Scientist: The target is ribonuclease VapC from Mesorhizobium, and the binder is an 80-residue minibinder.
Target sequence: MIIVDASIFIKLFRYEDDSEQARNLFVKNIADGRAMAAPGILLYEALSAALHYEQSFVMVAKLIAGLREGGFELLEPDMDELAKTQEMATQLSPAGGYPTLNDCVYHAIAINRAATLVTADRRHFAKTKHLGRITLLADWRAD
Starting binder, our first reference: MDEGFKDLVELAQKVKEVLKEPASGDDDDEEDIEEAIDMFEKRIAKIIEAAEDSDIDPEEIEKLRRELIKDFLEILALLL

Here is the predicted structure of the unmutated complex.
Amino acid sequence: MIIVDASIFIKLFRYEDDSEQARNLFVKNIADGRAMAAPGILLYEALSAALHYEQSFVMVAKLIAGLREGGFELLEPDMDELAKTQEMATQLSPAGGYPTLNDCVYHAIAINRAATLVTADRRHFAKTKHLGRITLLADWRAD
Amino acid sequence: MDEGFKDLVELAQKVKEVLKEPASGDDDDEEDIEEAIDMFEKRIAKIIEAAEDSDIDPEEIEKLRRELIKDFLEILALLL
């Protein structure tokens, strides 16, 4: 299972230098029948980005709906994952500072479901890579 | 029709219907959406023609699925 956060998802509807790599992540894993998922907060983070960049909310919704037809799942954290989220968000990182609540939700789901969070958020990665179950998009391989 | 092709044709049709849903207040041109729908219809027709070939390889089904999803993502990127 692959968990994606908003930093990955934004690359599907906004051009960035690594947008092709984000598309390849989805294409490869969906085509291989590998589970891909995110918590429902993904929608609102994606809409916040669309608002900031003056992009269509309906087009973001269409992108999510189409990916869900291909097997992408919106899910909710269970009580153990919320407890893990709180633990992670209240722990001072070895790199300094605290990870944000929303980033911890994605990561806690990945940890507790033995999945991998793929992210482009280098600050969250730096704060939390010692916990495992996280990789940068730049380091992800299609093989 | 092979079971893998039934699933692929169904996926293609569901994605097309998602693209056809109206976007009120959107600055996207209706012609661009219609062009995206036309591209998917051509893809679906190509998949149906391939499904009528009873000897098709499961690896080819996976390739067609990958191509369909890639086309979907690329079409949406052009519309945004």
């Amino acid at each position: 299972m692959i968990i994606v956060d908003a930093s990955i998802f934004i690359k599907l509807f906004r051009y960035e230098d690594d947008s092709e790599q984000a598309r390849n992540l989805f294409v490869k894993n969906i085509a291989d029948g590998r589970a891909m998922a995110a918590p429902g907060i993904l929608l609102y983070e994606a809409l916040s980005a669309a608002l900031h960049y003056e992009q269509s909310f309906v087009m973001v919704a269409k992108l999510i709906a189409g990916l869900r037809e291909g097997g992408f799942e919106l899910l909710e954290p269970d009580m153990d994952e919320l407890a893990k989220t709180q633990e992670m968000a209240t722990q001072l990182s070895p790199a300094g500072g605290y990870p944000t609540l929303n980033d911890c939700v994605y990561h806690a789901i990945a940890i507790n479901r033995a999945a991998t969070l793929v992210t482009a958020d280098r600050r969250h990665f730096a704060k939390t890579k010692h916990l495992g179950r996280i990789t940068l998009l730049a380091d992800w391989r299609a093989d | 029709m092979d079971e893998g092709f039934k699933d692929l044709v169904e996926l293609a049709q569901k994605v097309k219907e998602v693209l056809k849903e109206p976007a009120s207040g959107d600055d996207d041109d209706e012609e661009d959406i219609e062009e995206a729908i036309d591209m998917f219809e051509k893809r679906i027709a190509k998949i149906i023609e391939a499904a009528e070939d009873s000897d098709i390889d499961p690896e080819e089904i996976e390739k067609l699925r990958r191509e369909l999803i890639k086309d979907f993502l690329e079409i949406l990127a052009l519309l945004l």
Every structure and every binding effect we discuss here is inferred by computation; none has been observed in an experiment. The first mutant carries lysine 14 to arginine, in the binder's helix 1. Should it be considered a gain-of-binding variant?

Colleague: No, predicted binding is neutral, so the starting design stays the reference. Neither version is placed on the target with any confidence, so there are no contacts to compare. Both side chains are long and positively charged, which may be why so little changes.

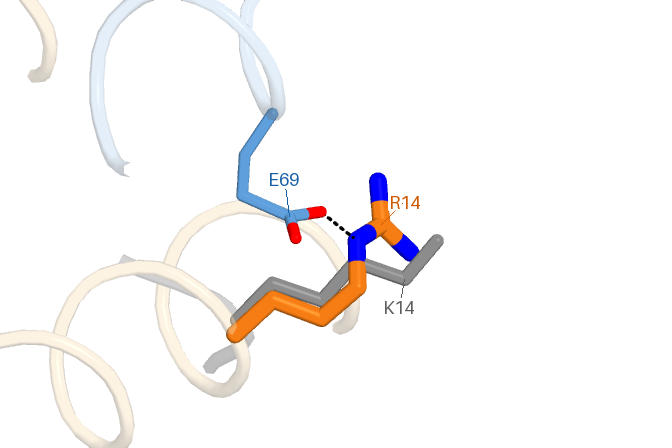
Close-up of lysine 14 to arginine, with the old side chain gray, the new one orange and the target's Glu69 blue. The close-ups each come from a single predicted structure, whose polar contacts are dashed; the discussion ignores those that don't recur across predictions.

Scientist: The next mutant has two substitutions: leucine 11 to isoleucine in helix 1 and leucine 73 to alanine in helix 3. Does it gain or lose affinity for the target?

Colleague: It is predicted to lose affinity, and the reference stays. Again the model can't settle on a binding position before or after, so contacts don't explain the loss. Alanine offers much less oily surface than leucine, which may matter, but the two changes came together and neither can be blamed alone.

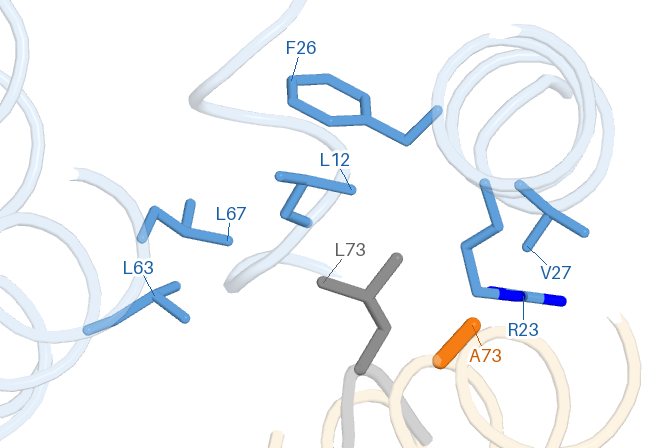
Close-up of leucine 73 to alanine, with the target's Leu12, Arg23, Phe26, Val27, Leu63 and Leu67.

Scientist: Now a single substitution near the end of helix 3: alanine 77 to phenylalanine. Does it hurt or help binding to the target?

Colleague: It helps, by prediction, and this mutant becomes the reference. Ala77 had no dependable contact. Phe77 is modelled against the target's Leu12, Arg23, Val27, Leu63 and Leu67. That patch is mostly oily, so a large aromatic side chain probably fills space that alanine's single methyl group can't.

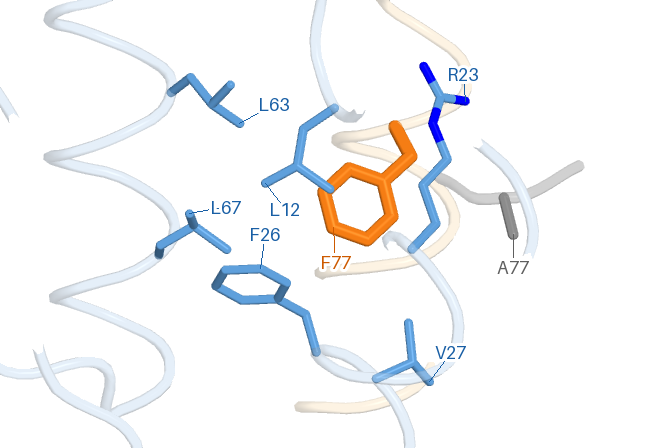
Close-up of alanine 77 to phenylalanine, the old binder laid onto the new pose, with the target's Leu12, Arg23, Phe26, Val27, Leu63 and Leu67.

Scientist: On that reference, valine 18 becomes histidine in helix 1 and leucine 80 becomes valine at the chain's end. Is this a gain-of-binding variant?

Colleague: Yes, it is predicted to gain binding, and it is the new reference. Val18 lay against the target's Glu69. His18 instead hydrogen-bonds to the backbone of Lys62 and rests on Lys62, Ala65 and Gly66. Residue 80 keeps the same neighbors, Phe13, Met59 and Leu63, while the binder's Lys14 loses its contact with Glu69. The polar histidine may suit the exposed backbone there, but the pair can't be separated.

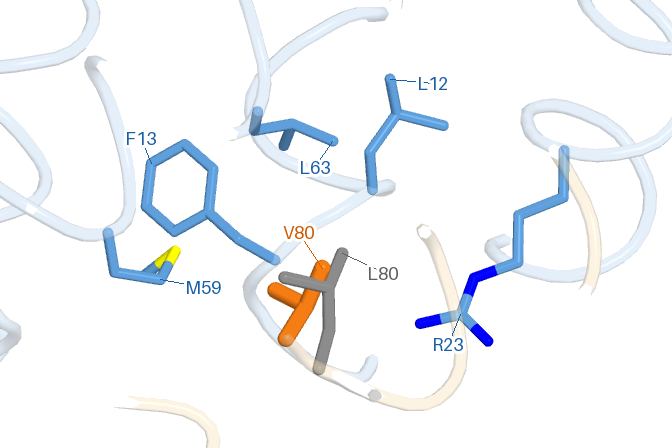
Close-up of leucine 80 to valine, with the target's Leu12, Phe13, Arg23, Met59 and Leu63.

Scientist: Next, glutamate 21 to arginine in helix 1, together with phenylalanine 77 to tyrosine. Does this mutant gain or lose affinity?

Colleague: It loses affinity, and the predicted drop is large; the reference holds. Glu21 had only grazed the target's Lys62, whereas Phe77 was buried against Leu12, Arg23, Val27, Leu63 and Leu67. In the mutant neither residue has a reliable position. Tyrosine's extra hydroxyl may sit poorly among oily side chains, though the arginine could share the blame.

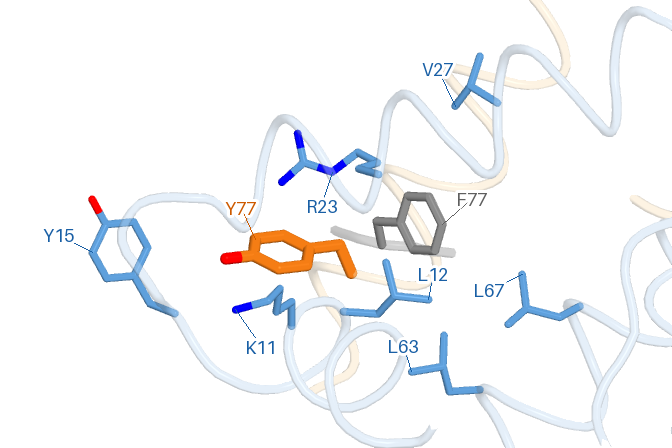
Close-up of phenylalanine 77 to tyrosine, with the target's Lys11, Leu12, Tyr15, Arg23, Val27, Leu63 and Leu67.

Scientist: Then a single change toward the end of helix 1: proline 22 to methionine. Does it hurt or help?

Colleague: It is predicted to help, and it is carried forward as the reference. Pro22 made a hydrogen bond to the target's Lys62 through its own backbone. Met22 gives that up and lays its side chain against Lys62. Elsewhere, His18 also reaches the backbone of Gly66, and Phe77's backbone bonds to Arg23, while the binder's Arg66 lets go of Ala31. Methionine's longer side chain probably covers Lys62 better.

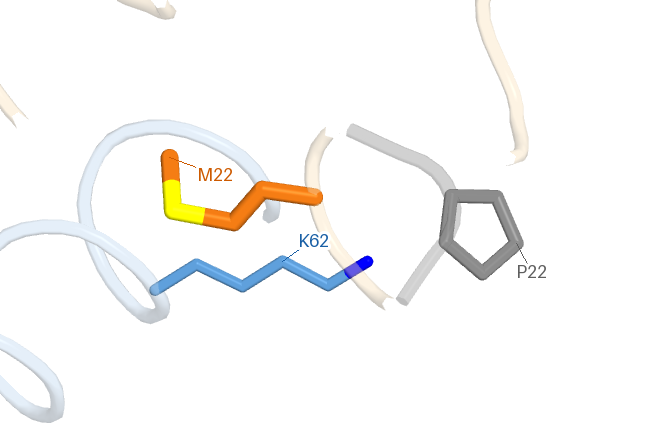
Close-up of proline 22 to methionine, the old binder laid onto the new pose, with the target's Lys62.

Scientist: The next mutant changes phenylalanine 77 to glutamine and valine 80 back to leucine. Should it be considered a gain-of-binding variant?

Colleague: No, it is expected to lose binding, and by a wide margin. The reference stays. Phe77 had sat among Leu12, Arg23, Phe26, Val27, Leu63 and Leu67, with Val80 against Phe13, Met59 and Leu63. Neither replacement is placed with confidence. Glutamine's polar amide is a poor match for that oily surrounding, which is the likelier cause, but the change at 80 isn't tested alone.

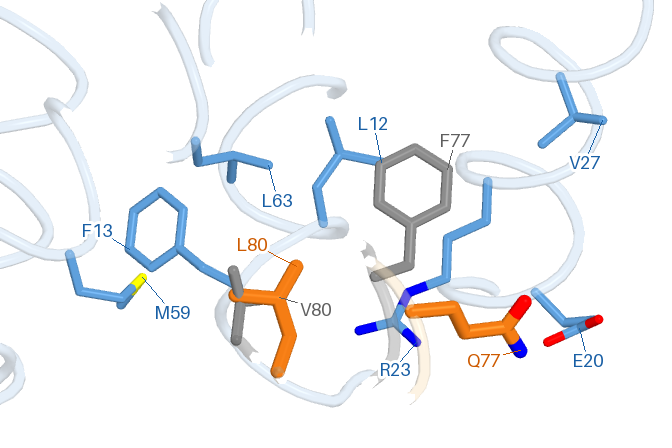
Close-up of phenylalanine 77 to glutamine and valine 80 to leucine, the variant laid onto the earlier design's pose, with the target's Leu12, Phe13, Glu20, Arg23, Val27, Met59 and Leu63.

Scientist: Back in helix 1, histidine 18 to tryptophan, on its own. Does it gain or lose affinity for the target?

Colleague: It loses affinity in the predictions, so the reference is kept. His18's hydrogen bonds to the backbone of Lys62 and Gly66 disappear. Trp18 still covers Lys62, Ala65 and Gly66 and adds Glu69. The binder's Lys14 even forms a salt bridge with Glu69, Arg66 touches Ala31 and Phe72 meets Glu69. More contacts, then, yet a weaker computed result; tryptophan may simply be too bulky here.

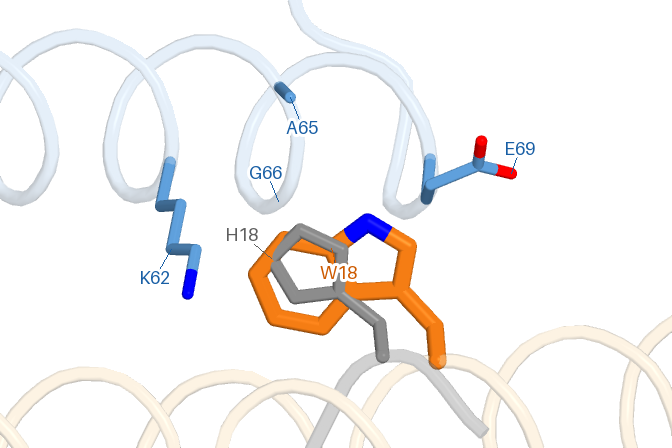
Close-up of histidine 18 to tryptophan, with the target's Lys62, Ala65, Gly66 and Glu69.

Scientist: Now two neighbors in helix 3: leucine 76 to asparagine and phenylalanine 77 to aspartate. Does that hurt or help?

Colleague: It hurts, with a large predicted loss, and the reference remains. Leu76 had been nestled against the target's Leu63, Gly66 and Leu67, next to Phe77's oily patch. Neither new side chain finds a dependable position. Putting a polar and a charged group where two oily ones were buried probably costs too much, though the shares can't be divided.

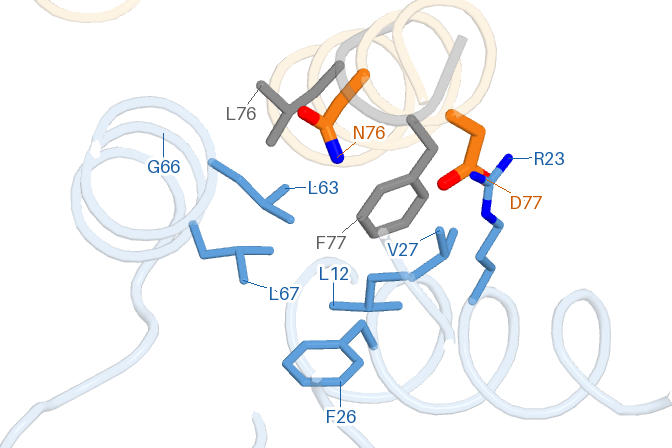
Close-up of phenylalanine 77 to aspartate and leucine 76 to asparagine, the variant laid onto the earlier design's pose, with the target's Leu12, Arg23, Phe26, Val27, Leu63, Gly66 and Leu67.

Scientist: The following mutant has valine 15 to proline in helix 1 and glutamate 74 to leucine in helix 3. Is it a gain-of-binding variant?

Colleague: No, it is predicted to lose binding heavily, and the reference stands. The direct contacts hardly move: residue 15 still brushes Glu69 and residue 74 still brushes Val27. Arg66 and Phe72 pick up Ala31 and Glu69, while Phe77's backbone bond to Arg23 is lost. Proline tends to disrupt a helix, so damage to the binder's own fold is a fair guess, but the leucine isn't cleared.

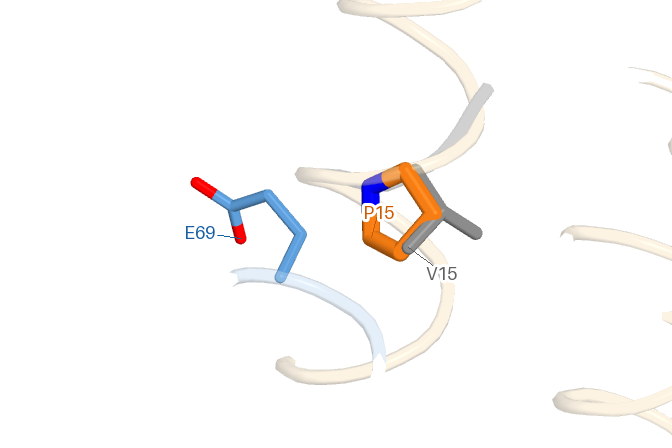
Close-up of valine 15 to proline, with the target's Glu69.

Scientist: Position 18 again, this time histidine to leucine. Does this mutant gain or lose affinity?

Colleague: Neither; predicted affinity is about unchanged, and the reference is kept. Leu18 gives up both backbone hydrogen bonds and touches Lys62, Ala65 and Gly66 only lightly. Those bonds therefore seem to add little overall. That also fits the idea that tryptophan's problem was its size, not the missing bonds.

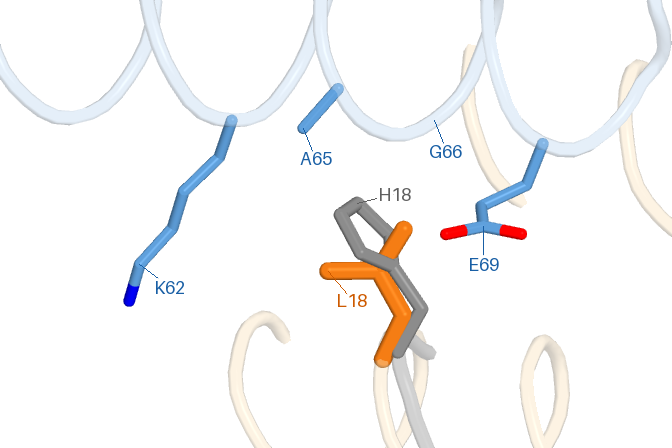
Close-up of histidine 18 to leucine, with the target's Lys62, Ala65, Gly66 and Glu69.

Scientist: Next, methionine 22 to glutamine along with phenylalanine 77 to glutamate. Does it hurt or help binding?

Colleague: It hurts, again by a large predicted margin, so the reference doesn't change. Met22's cover over Lys62 and Phe77's whole set of neighbors are gone, and neither new residue is reliably placed. A negative charge is a poor fit for a mostly oily patch, even with Arg23 nearby. How much the glutamine adds is unknown.

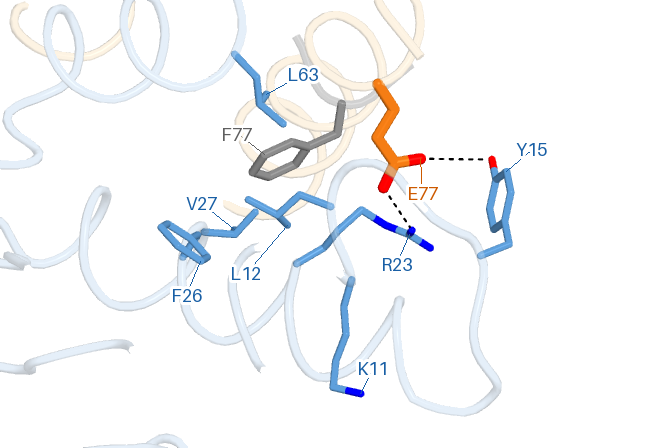
Close-up of phenylalanine 77 to glutamate, with the target's Lys11, Leu12, Tyr15, Arg23, Phe26, Val27 and Leu63.

Scientist: A lone substitution in helix 1: leucine 11 to methionine. Should we consider it a gain-of-binding variant?

Colleague: No, predicted binding is neutral, and the reference stays. Leu11 only skims the target's Glu69, and Met11 does the same. The binder's Arg66 gains contact with Ala31, without visible benefit. Swapping one oily side chain for another of similar size at the rim probably changes little.

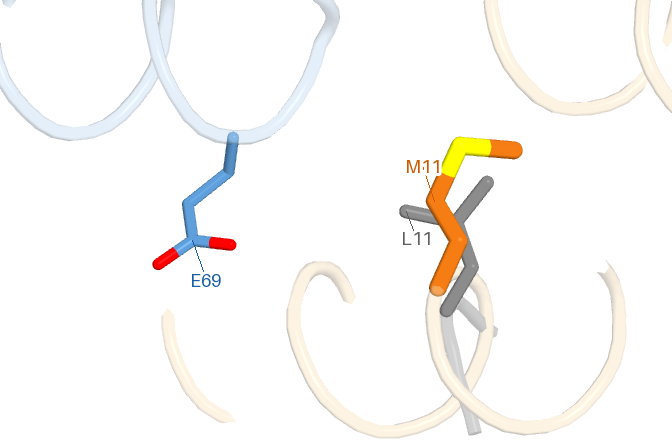
Close-up of leucine 11 to methionine, with the target's Glu69.

Scientist: Then valine 15 to methionine, paired with glutamate 74 to asparagine. Does the mutant gain or lose affinity for the target?

Colleague: It is predicted to gain affinity, and it becomes the reference. Met15 lightly touches Gly70 as well as Glu69, and Asn74 keeps the faint contact with Val27 that Glu74 had. In helix 3, the binder's Lys70 now meets Ala31 and Phe72 meets Glu69. Methionine's extra reach may help, but the two substitutions weren't separated.

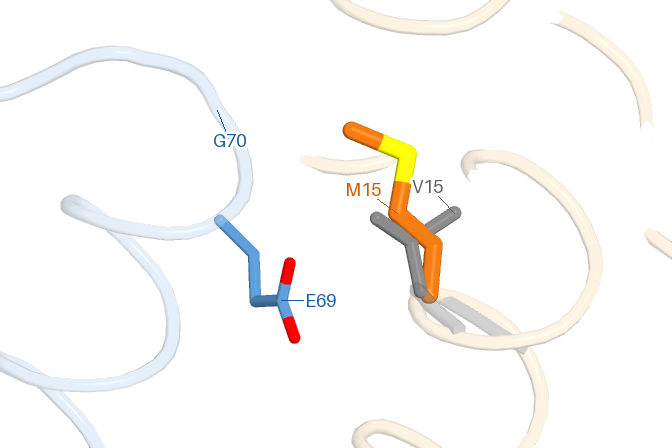
Close-up of valine 15 to methionine, with the target's Glu69 and Gly70.

Scientist: On the new reference, lysine 14 to methionine and leucine 76 to phenylalanine. Does this hurt or help?

Colleague: It hurts, and the modelled loss is large; the reference is kept. Met14 still just brushes Glu69, and Phe76 still lies on Leu63, Gly66 and Leu67. But His18 loses its bond to Lys62's backbone and its contact with Gly66, and Met22 comes off Lys62. Phenylalanine may be too big for the spot leucine filled, though losing lysine's charge near Glu69 could also count.

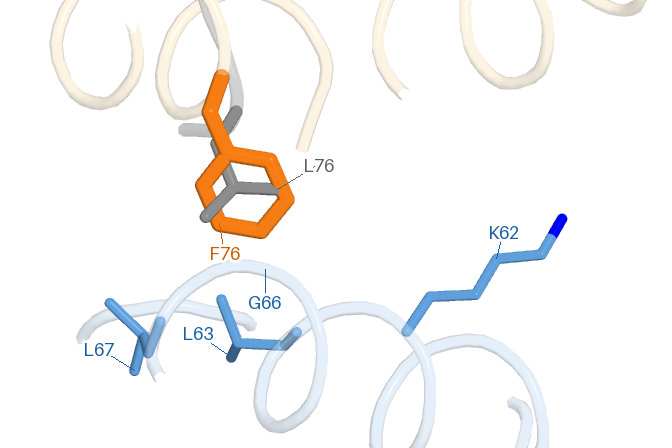
Close-up of leucine 76 to phenylalanine, with the target's Lys62, Leu63, Gly66 and Leu67.

Scientist: Position 11 once more, now leucine to glutamine. Is it a gain-of-binding variant?

Colleague: No, binding is predicted to be neutral, and the reference stays. Gln11 trades a faint touch on Glu69 for a hydrogen bond to that residue's backbone. Lys14 also rests on Glu69, and Phe72 reaches Gly70. The contacts alone don't show why these additions bring no advantage.

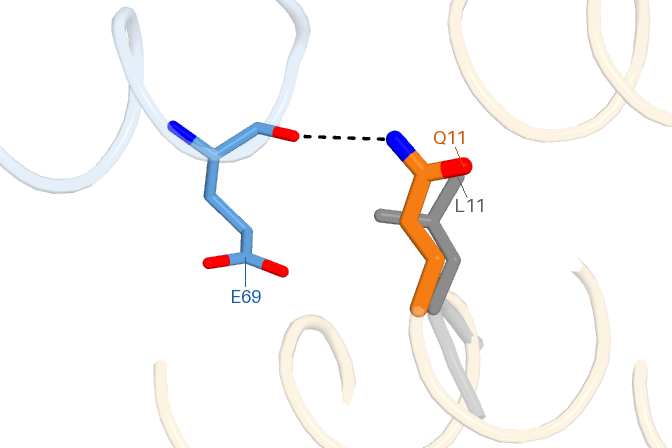
Close-up of leucine 11 to glutamine, with the target's Glu69.

Scientist: Next, glycine 25 to glutamate at the end of helix 1, with phenylalanine 72 to tyrosine in helix 3. Does it gain or lose affinity?

Colleague: Neither; computed affinity is about the same, so the reference remains. Gly25 had no steady contact, while Glu25 forms a salt bridge with the target's Lys62, and the binder's Glu21 forms one too. Tyr72 hydrogen-bonds to Gly66's backbone but leaves Glu69. The opposite charges make sense beside Lys62, yet the model sees no net gain from the pair.

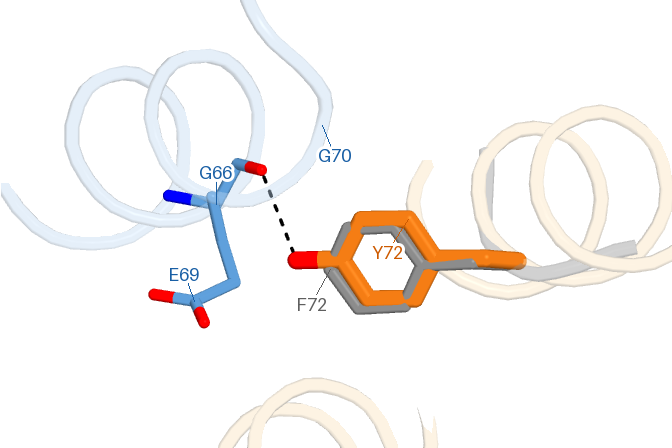
Close-up of phenylalanine 72 to tyrosine, with the target's Gly66, Glu69 and Gly70.

Scientist: And methionine 22 to glutamate with phenylalanine 77 to tryptophan: does that hurt or help?

Colleague: It is predicted to hurt, and the reference stays. Glu22 still lies against Lys62, and Trp77 keeps all of Phe77's neighbors. Phe72 adds Gly70, but His18 drops its bond to Lys62's backbone. Contacts explain little here. Tryptophan may be oversized for the patch, with the glutamate's part unresolved.

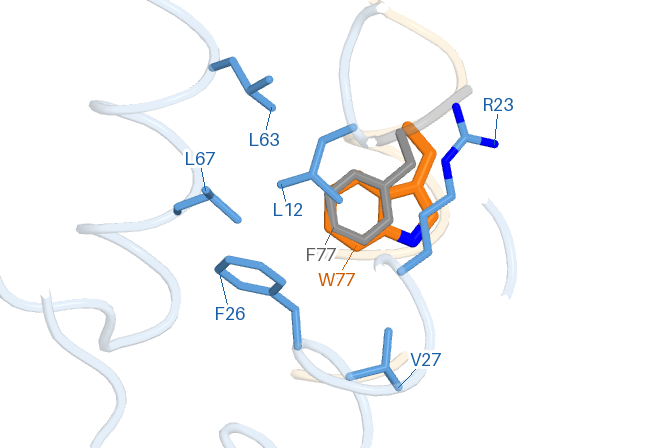
Close-up of phenylalanine 77 to tryptophan, with the target's Leu12, Arg23, Phe26, Val27, Leu63 and Leu67.

Scientist: Which design stands as the best, then?

Colleague: The one that brought in Met15 and Asn74, on top of His18, Met22, Phe77 and Val80. It is predicted to bind far better than the starting design, and its modelled interface is a confident one.
Final binder: MDEGFKDLVELAQKMKEHLKEMASGDDDDEEDIEEAIDMFEKRIAKIIEAAEDSDIDPEEIEKLRRELIKDFLNILFLLV

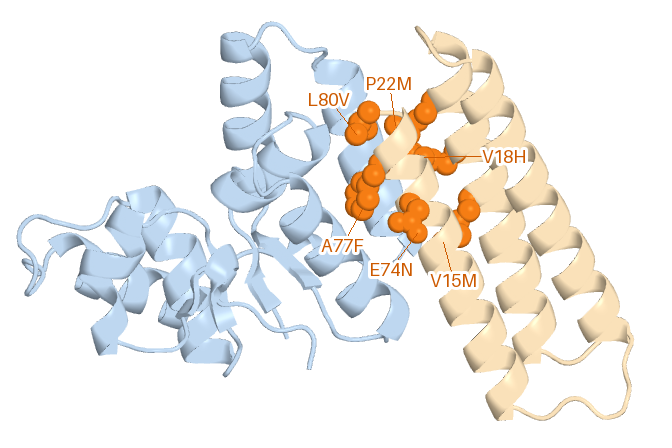
The whole final complex, target pale blue and binder pale orange, with the side chains that differ from the start as orange spheres.

Scientist: So what does this target want from a binder?

Colleague: Above all, the predictions favor an oily face on the end of helix 3. Phenylalanine at 77 is the clearest case: alone it beat alanine, and every mutant replacing it with tyrosine, glutamine, aspartate, glutamate or tryptophan fell, though always with a second change aboard. Leucine at 76 looks right-sized for Leu63, Gly66 and Leu67, since mutants with asparagine or phenylalanine there dropped sharply, also in pairs. Leu73, against Val27 and Ile30, and Val80, against Phe13, Met59 and Leu63, extend that oily face, but their own shares are unsettled.

Helix 1 covers the edge around Lys62, Gly66 and Glu69. Methionine at 22 beat proline by itself. At 18, histidine and leucine score alike, so a modest side chain seems enough, and tryptophan is best avoided. Position 11 is forgiving: methionine and glutamine both pass. Methionine at 15 with asparagine at 74 is favored as a pair.

What to avoid, by these predictions, is polar or charged groups in the oily patch around residue 77, excess bulk at 18, and probably proline within helix 1. Extra contacts at the rim are no guarantee of a stronger predicted binder.